# Minibinder design against a bacterial cytokinin riboside 5'-monophosphate phosphoribohydrolase

Target sequence: MNRTICVFASSSDHVAEIYYRKAEELGGLIAREGDSLIFGAGEIGLMGALGRAVRSGGGRVIGVIPEILNRKGIVFENSHELIVTPTMGERKQIMEERADAFIGLPGGFGTLEEIIEVITLKQLGYHHKAIVLLNTNGFYDSLHDLFDELFRERFIDDIFRDLYAIVDEPRAAMDYLNDYRQKDYASKV

Starting binder: SRFDAHRDEYREYARIFGRLYAGDDGEKGELVRRFREAAENGDPEAEDLFYELLLRFSEVRRYFFY

Predicted starting complex, target first:
Amino acid sequence: MNRTICVFASSSDHVAEIYYRKAEELGGLIAREGDSLIFGAGEIGLMGALGRAVRSGGGRVIGVIPEILNRKGIVFENSHELIVTPTMGERKQIMEERADAFIGLPGGFGTLEEIIEVITLKQLGYHHKAIVLLNTNGFYDSLHDLFDELFRERFIDDIFRDLYAIVDEPRAAMDYLNDYRQKDYASKV
Amino acid sequence: SRFDAHRDEYREYARIFGRLYAGDDGEKGELVRRFREAAENGDPEAEDLFYELLLRFSEVRRYFFY
Repeated sequence: MNRTICVFASSSDHVAEIYYRKAEELGGLIAREGDSLIFGAGEIGLMGALGRAVRSGGGRVIGVIPEILNRKGIVFENSHELIVTPTMGERKQIMEERADAFIGLPGGFGTLEEIIEVITLKQLGYHHKAIVLLNTNGFYDSLHDLFDELFRERFIDDIFRDLYAIVDEPRAAMDYLNDYRQKDYASKV
Repeated sequence: SRFDAHRDEYREYARIFGRLYAGDDGEKGELVRRFREAAENGDPEAEDLFYELLLRFSEVRRYFFY
């Protein structure tokens, strides 16, 4: 049975090749596992590379894009399903609701915002889905250290350490999703 | 038209980009200034200028696609 995996990815097209290769490798694995991709439907950058890799591997692609961005050259071509929304907010809501799990690729503040949002919503009990950050090229090593500080200084209870995982390789991300067991943190307060 | 359906959005993005790139004296800054003027005046050219910004400048695209 197919999962729908939401991947947060940058539209930047000026990043090092390693980021492209790992995004493409992840896309291939999503397709190989028989899963569907749901994403922000951008043609350019890592986002577009990811979508093309899923399609090339024979995987299903669900794009979600606000109407104002639904224009040739901007919107990802060849989605099996393209959900056009009135607003950016509705785009995020649909991606989050339709997803069975989340993967965050390296990216800028927008990617980080999306990752932290789904972590926060999980902490608050709005969902119980797996969240994994793909640490290509050690990109998330500093974030890991900052997150560890949040727990060490007790701004966040230790029971929340497993809200997310940070993994070094696309295969490890898929393995984490395959082994994940839902957890209700509200009963552990 | 698409412009008419999104007039308030173009005006809002024009305000945002106008603030973000206020000190930019290059092509991006000039295009943002033109976009803002068109959006504020209800000029349909705002739509074309908006998409030109997205196609040409990765930092503008990142506002929408991260």

All structures and binding outcomes were computed by a predictive model, and none was measured in the laboratory.

## Binder helices 1, 3 and 4

Trial 1 examined Y10H+E47N+R61K, which diminished predicted binding. Neither the starting binder nor this variant could be placed reliably on the target, so no contacts explained the result.

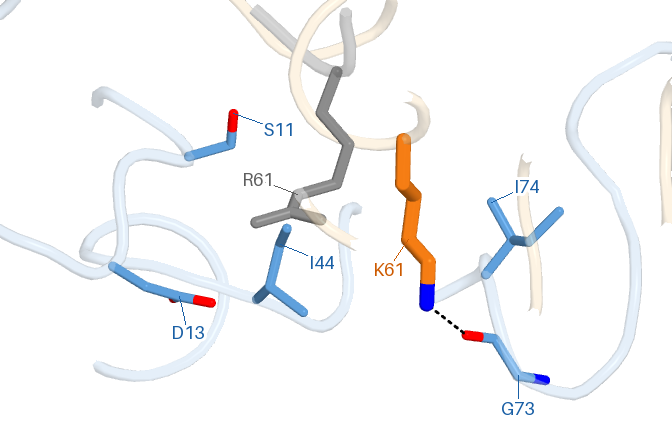
R61K beside target Ser11, Asp13 and Ile44, with the old side chain gray, the new one orange and target residues blue. Dashes in these pictures mark polar contacts in a single prediction; the text goes by what most predictions agree on, which may be fewer bonds.

In trial 2, Y51K+F64K+Y66Q had a looser modelled hold than the running best, still the starting binder. Three aromatic side chains became charged or polar, possibly removing useful hydrophobic surface, but the binding position remained uncertain.

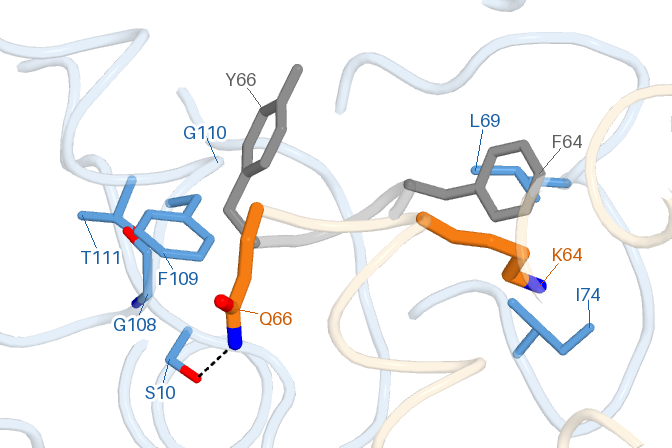
Y66Q and F64K with target Ser10, Leu69, Ile74 and Gly108 to Thr111.

Following L55M in trial 3, the target was expected to be bound about as well as before. One hydrophobic side chain replaced another in helix 3 without yielding a defined complex, and Leu55 was retained.

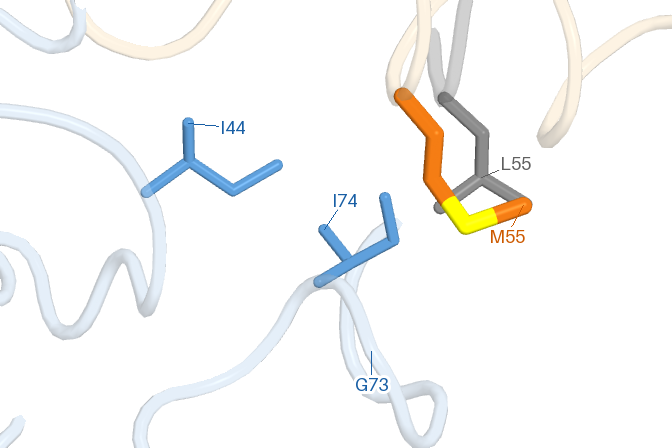
L55M with target Ile44, Gly73 and Ile74.

The predicted binding call for H6F+S58D in trial 4 was a gain, and the variant became the running best. A credible complex appeared for the first time. Phe6 in helix 1 lay against target Glu67 and Ile68, where a nonpolar ring plausibly suited the isoleucine. Asp58 in helix 4 met the target's Ser12–His14 loop, hydrogen bonding to His14 and the Asp13 backbone. Either change could have helped to settle the binder.

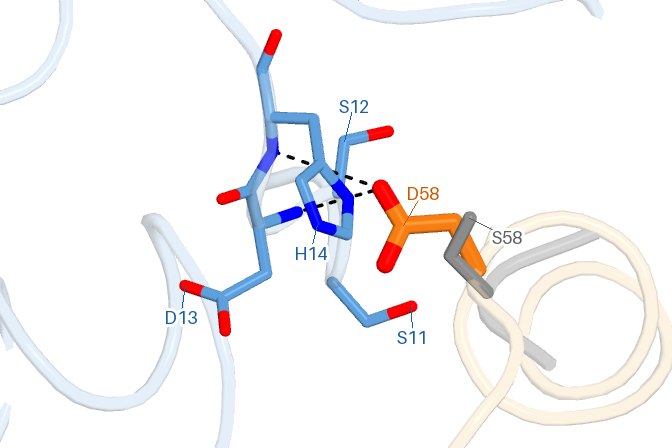
S58D with target Ser11, Ser12, Asp13 and His14.

## The binder's C-terminal end and hydrophobic face

Relative to the running best, Y51E+F65Q in trial 5 was predicted to bind worse, and the defined complex was lost. Tyr51 had rested on target Ile68 and Arg71 and hydrogen bonded to the Ile68 backbone. Phe65 had occupied a largely hydrophobic site formed by target Ser11, Gly42, Met47, Ile65, Leu69 and Ile74. A polar glutamine probably suited that site poorly, although its effect was not separated from that of Glu51.

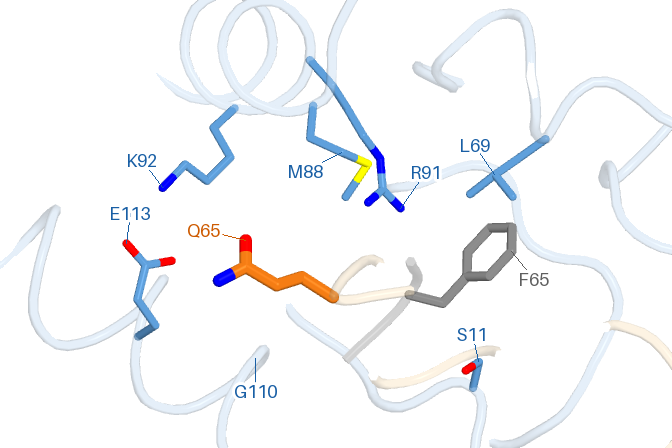
F65Q with target Ser11, Leu69, Met88, Arg91 and Gly110.

Trial 6 examined Y66N, which enhanced predicted binding and was carried forward. The terminal tyrosine had leaned on target Gly110 and Glu114. Asparagine contacted Gly110 and Thr111 and hydrogen bonded to Glu114, while its backbone bonded to target Ser10. The compact amide apparently fitted these polar surroundings better than the large ring.

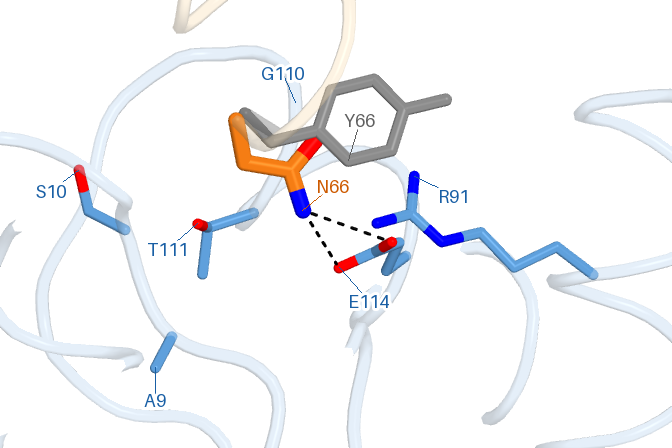
Y66N with target Ser10, Gly110, Thr111 and Glu114.

In trial 7, R2N+Y13I+L54K had a far looser modelled hold than the running best and no dependable placement. Arg2 had hydrogen bonded to the backbone of target Glu67, Ile68 and Asn70, despite the nearby positive charge of Arg71. Tyr13 had covered target Ile68, and Leu54 had met Ile74. Shorter side chains in helix 1 and a charge against a hydrophobic residue were all plausible causes.

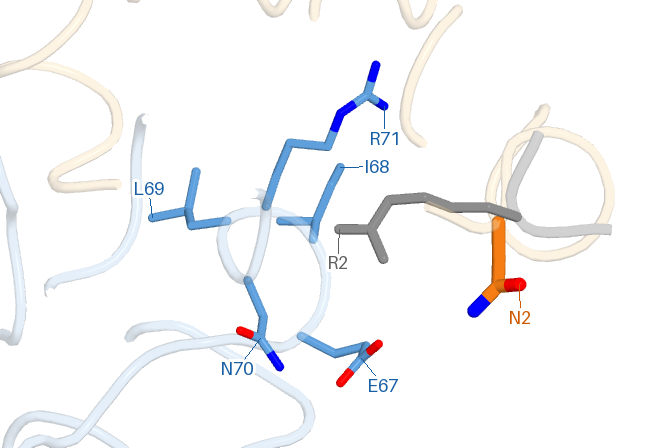
R2N, with the variant laid onto the earlier design's pose, beside target Glu67 to Arg71.

Following E9K+F50V+L55V in trial 8, the target was expected to be bound far worse, again without a defined complex. Glu9 and Phe50 had both packed against target Ile68, and Leu55 against Gly73 and Ile74. The valines may have been too short to reach this patch, though the charge reversal at position 9 could also have contributed.

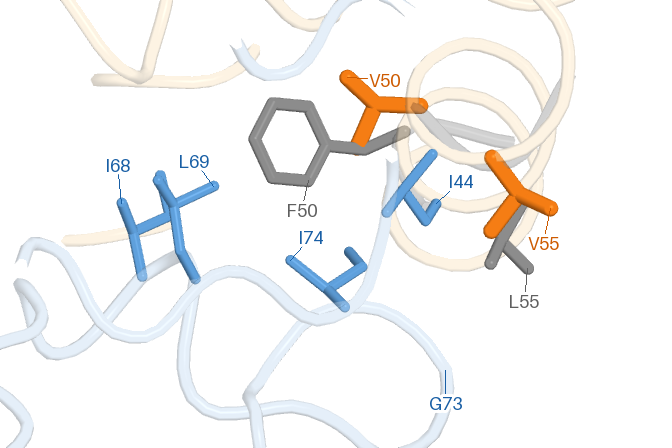
L55V and F50V with target Ile44, Ile68, Leu69, Gly73 and Ile74.

## Around target Glu67 and Arg71

The predicted call for A5K+E47D+E59S in trial 9 was a gain, making it the running best. Ala5 had made no lasting contact, whereas the longer, positive Lys5 formed a salt bridge with target Glu67. Asp47 preserved the salt bridge that Glu47 had made with target Arg71, and position 59 stayed clear of the target. Elsewhere, Phe50 reached target Leu69, Tyr51 moved its hydrogen bond to the Lys72 backbone, and Asp48 lost a salt bridge with Arg71. The new charge pair at Lys5 was a likely contributor, but it was not tested alone.

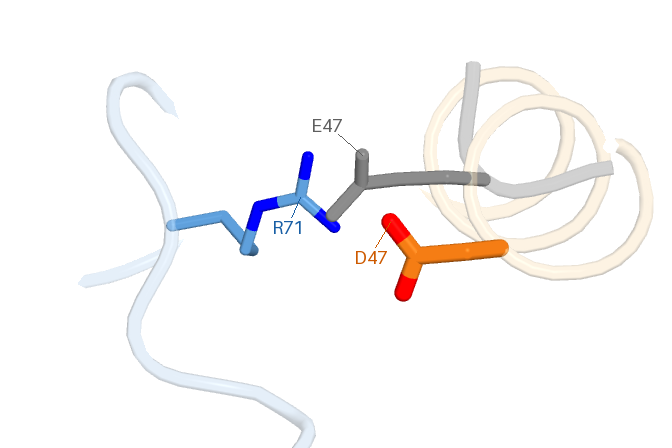
E47D with target Arg71.

Relative to the running best, Y51T in trial 10 was predicted to bind about the same and was not kept. Tyrosine had spanned target Arg71 and Ile74 and bonded to the Lys72 backbone. The smaller threonine touched only Arg71, hydrogen bonding to it, and binder Tyr10, Asp47 and Phe50 also gained contacts with that arginine. Losses between Phe64 and Phe65 and target Arg91, and between Arg2 and target Ile68, may have offset these gains.

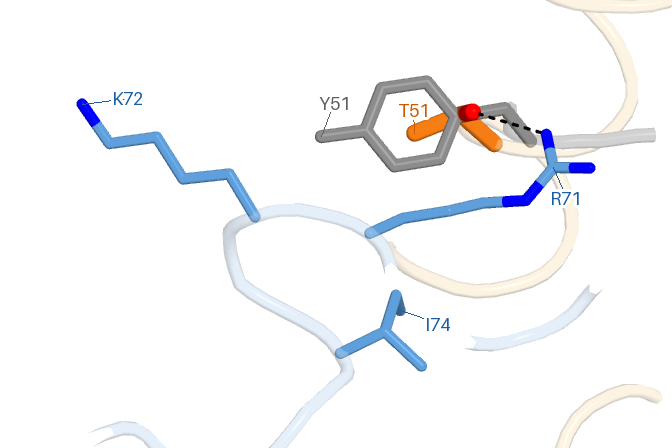
Y51T with target Arg71, Lys72 and Ile74.

## The target's Ser11 loop and the Arg71 region

Trial 11 examined F6A+D47Y+R62Y, which greatly diminished predicted binding and left the binder's position unresolved. Alanine removed the ring that had covered target Glu67 and Ile68, and Tyr47 could not supply the charge that had paired with target Arg71. Arg62 had only grazed target Ser11 and Ser12. The first two changes offered the readier explanation, although a bulky Tyr62 might also have interfered.

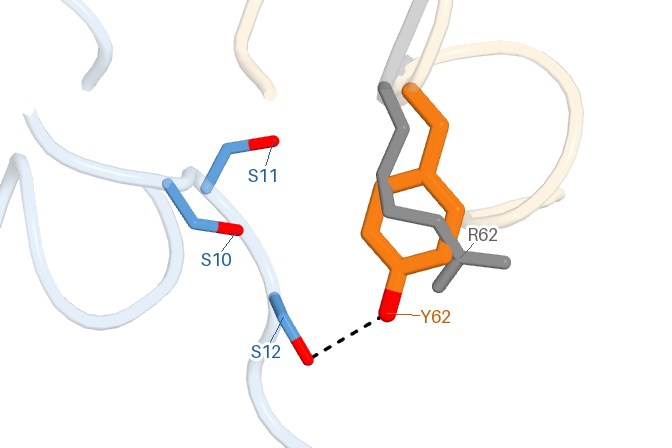
R62Y with target Ser10, Ser11 and Ser12.

In trial 12, K5T+R62Q+N66H had a looser modelled hold than the running best. The short, neutral Thr5 lost the salt bridge and packing with target Glu67. Gln62, like arginine, only brushed the target's serines. His66 kept a hydrogen bond to target Glu114, but its backbone bonded to Thr111 instead of Ser10. The missing charge pair or the larger terminal residue may have outweighed new bonds from binder Asp47 and Asp48 to target Arg71.

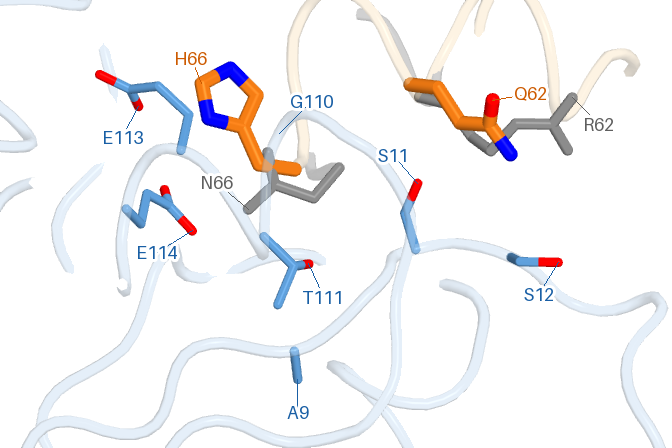
N66H and R62Q with target Ser11, Ser12, Gly110, Thr111 and Glu114.

Following G42A+Y51T+V60I in trial 13, the target was expected to be bound about as well as by the running best, which stayed in place. Positions 42 and 60 made no stable target contact before or after. Thr51 reproduced the rearrangement around target Arg71 seen in trial 10, suggesting that the other changes added little.

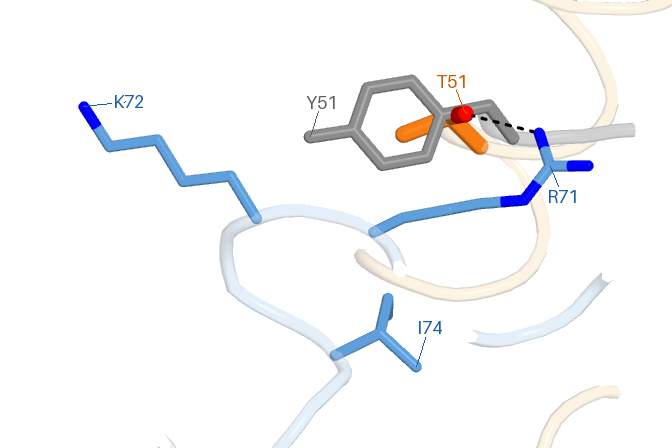
Y51T with target Arg71, Lys72 and Ile74.

The predicted call for Y51T+R62Q+F64M in trial 14 was a gain, and it became the running best. Thr51 again hydrogen bonded to target Arg71, while Gln62 remained peripheral. Phe64 had contacted target Leu69 and Met88 and made a backbone bond to Arg91, whereas the flexible Met64 retained only Leu69. Since Y51T alone had been neutral, the benefit presumably involved position 62, position 64 or the combination. The contacts did not show why.

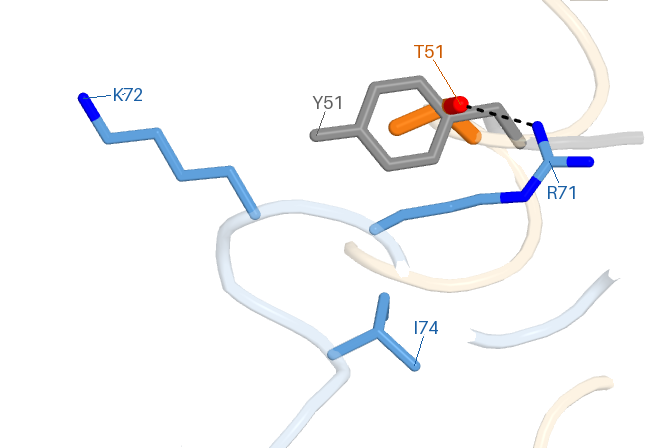
Y51T shown against target Arg71, Lys72 and Ile74.

Relative to the running best, D47E+D58S+M64F in trial 15 was predicted to bind far worse. Glu47 kept both the salt bridge and the backbone bond to target Arg71, and Phe64 met Leu69 as methionine had. The clearest difference lay at position 58. Despite the like charge nearby, aspartate had bonded to the target's Asp13 backbone and packed against His14, whereas serine touched only Ser12. This may have cost more than was recovered by new hydrogen bonds from Arg61 to target Ser11 and from Asn66 to target Glu114.

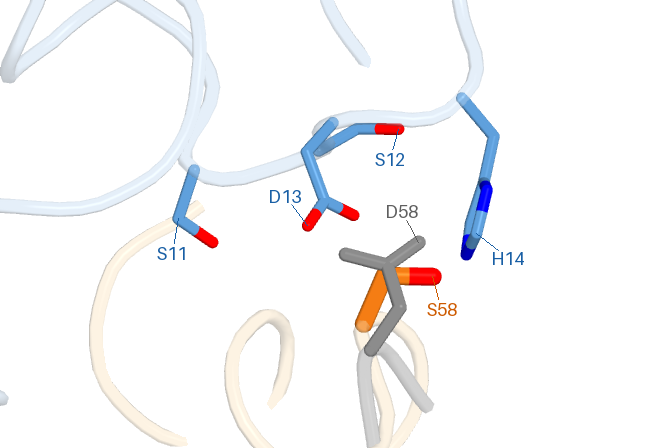
D58S with target Ser11, Ser12, Asp13 and His14.

## Binder helix 3 and the interface edges

Trial 16 examined D47S+L54F+N66H, which greatly diminished predicted binding. Ser47 retained the backbone bond to target Arg71 but lost the salt bridge. Phe54 met target Leu69 and Ile74 as leucine had, and His66 only skimmed several residues where Asn66 had rested on target Gly110. Binder Glu9 and Phe50 also left target Ile68, and Tyr10 lost its bond to Arg71. The larger side chains may have shifted the binder, compounding the lost charge.

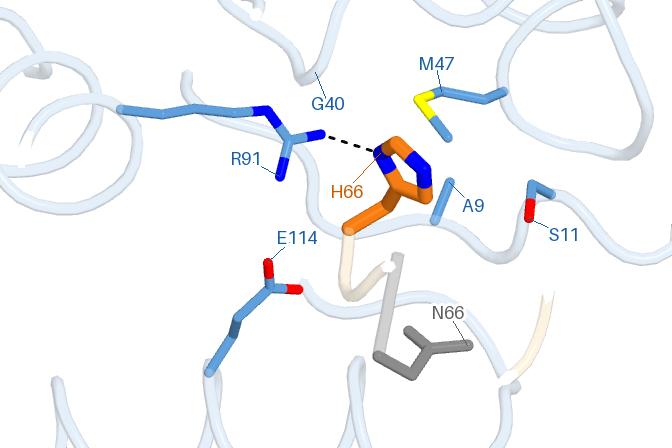
N66H, with the old binder laid onto the new pose, beside target Ala9, Ser11, Met47, Arg91 and Glu114.

In trial 17, K5Y+T51Q had a looser modelled hold than the running best. Tyr5 still contacted target Glu67, but a neutral hydrogen bond replaced the salt bridge. Gln51 preserved threonine's contacts with target Arg71 and added a bond to the Lys72 backbone. The lost charge was the likelier cause, consistent with trial 12, though neither trial isolated it.

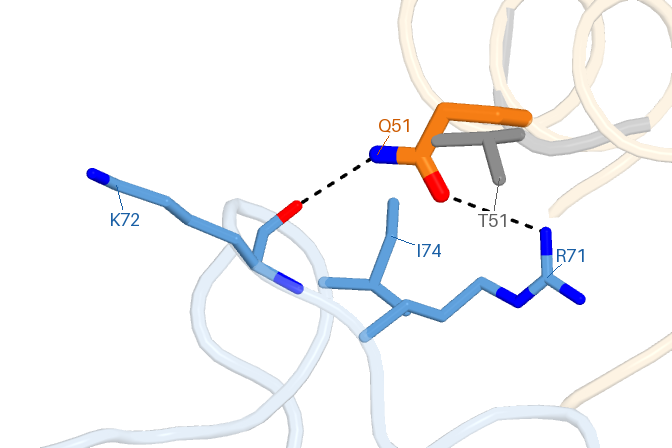
T51Q with target Arg71, Lys72 and Ile74.

## The interface as a whole

The best design overall came from trial 14 and carried A5K+H6F+E47D+Y51T+S58D+E59S+R62Q+F64M+Y66N. It was predicted to bind far better than the starting binder, with a confidently modelled interface.

Final binder: SRFDKFRDEYREYARIFGRLYAGDDGEKGELVRRFREAAENGDPEADDLFTELLLRFDSVRQYMFN

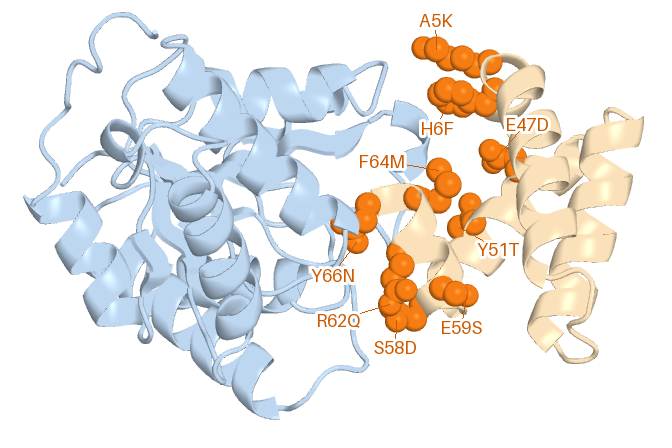
The final complex, with the target pale blue, the binder pale orange and side chains that differ from the start as orange spheres.

The predictions favored a hydrophobic center, although most of its residues were changed only in combination. Binder Phe6, Tyr10, Tyr13 and Phe50 covered target Ile68, assisted by Glu9. Leu54, Leu55 and Met64 lay across target Leu69 and Ile74, and Phe65 filled the site beside target Met47 and Ile65.

Around this center, they favored a positive side chain at binder position 5 for target Glu67 and an acidic one at 47 for target Arg71, supported by hydrogen bonds from Tyr10 and Thr51. Asp58 and Arg61 engaged the target's Asp13–His14 loop, the latter through a salt bridge with Asp13. A compact asparagine was preferred to tyrosine at position 66, the clearest benefit from a single change, while tyrosine and threonine served about equally at 51.

The combinations to avoid, on these predictions, were those that shrank the central hydrophobic residues or made them polar, removed the charge at 5 or 47, returned Asp58 to serine, or placed histidine at 66.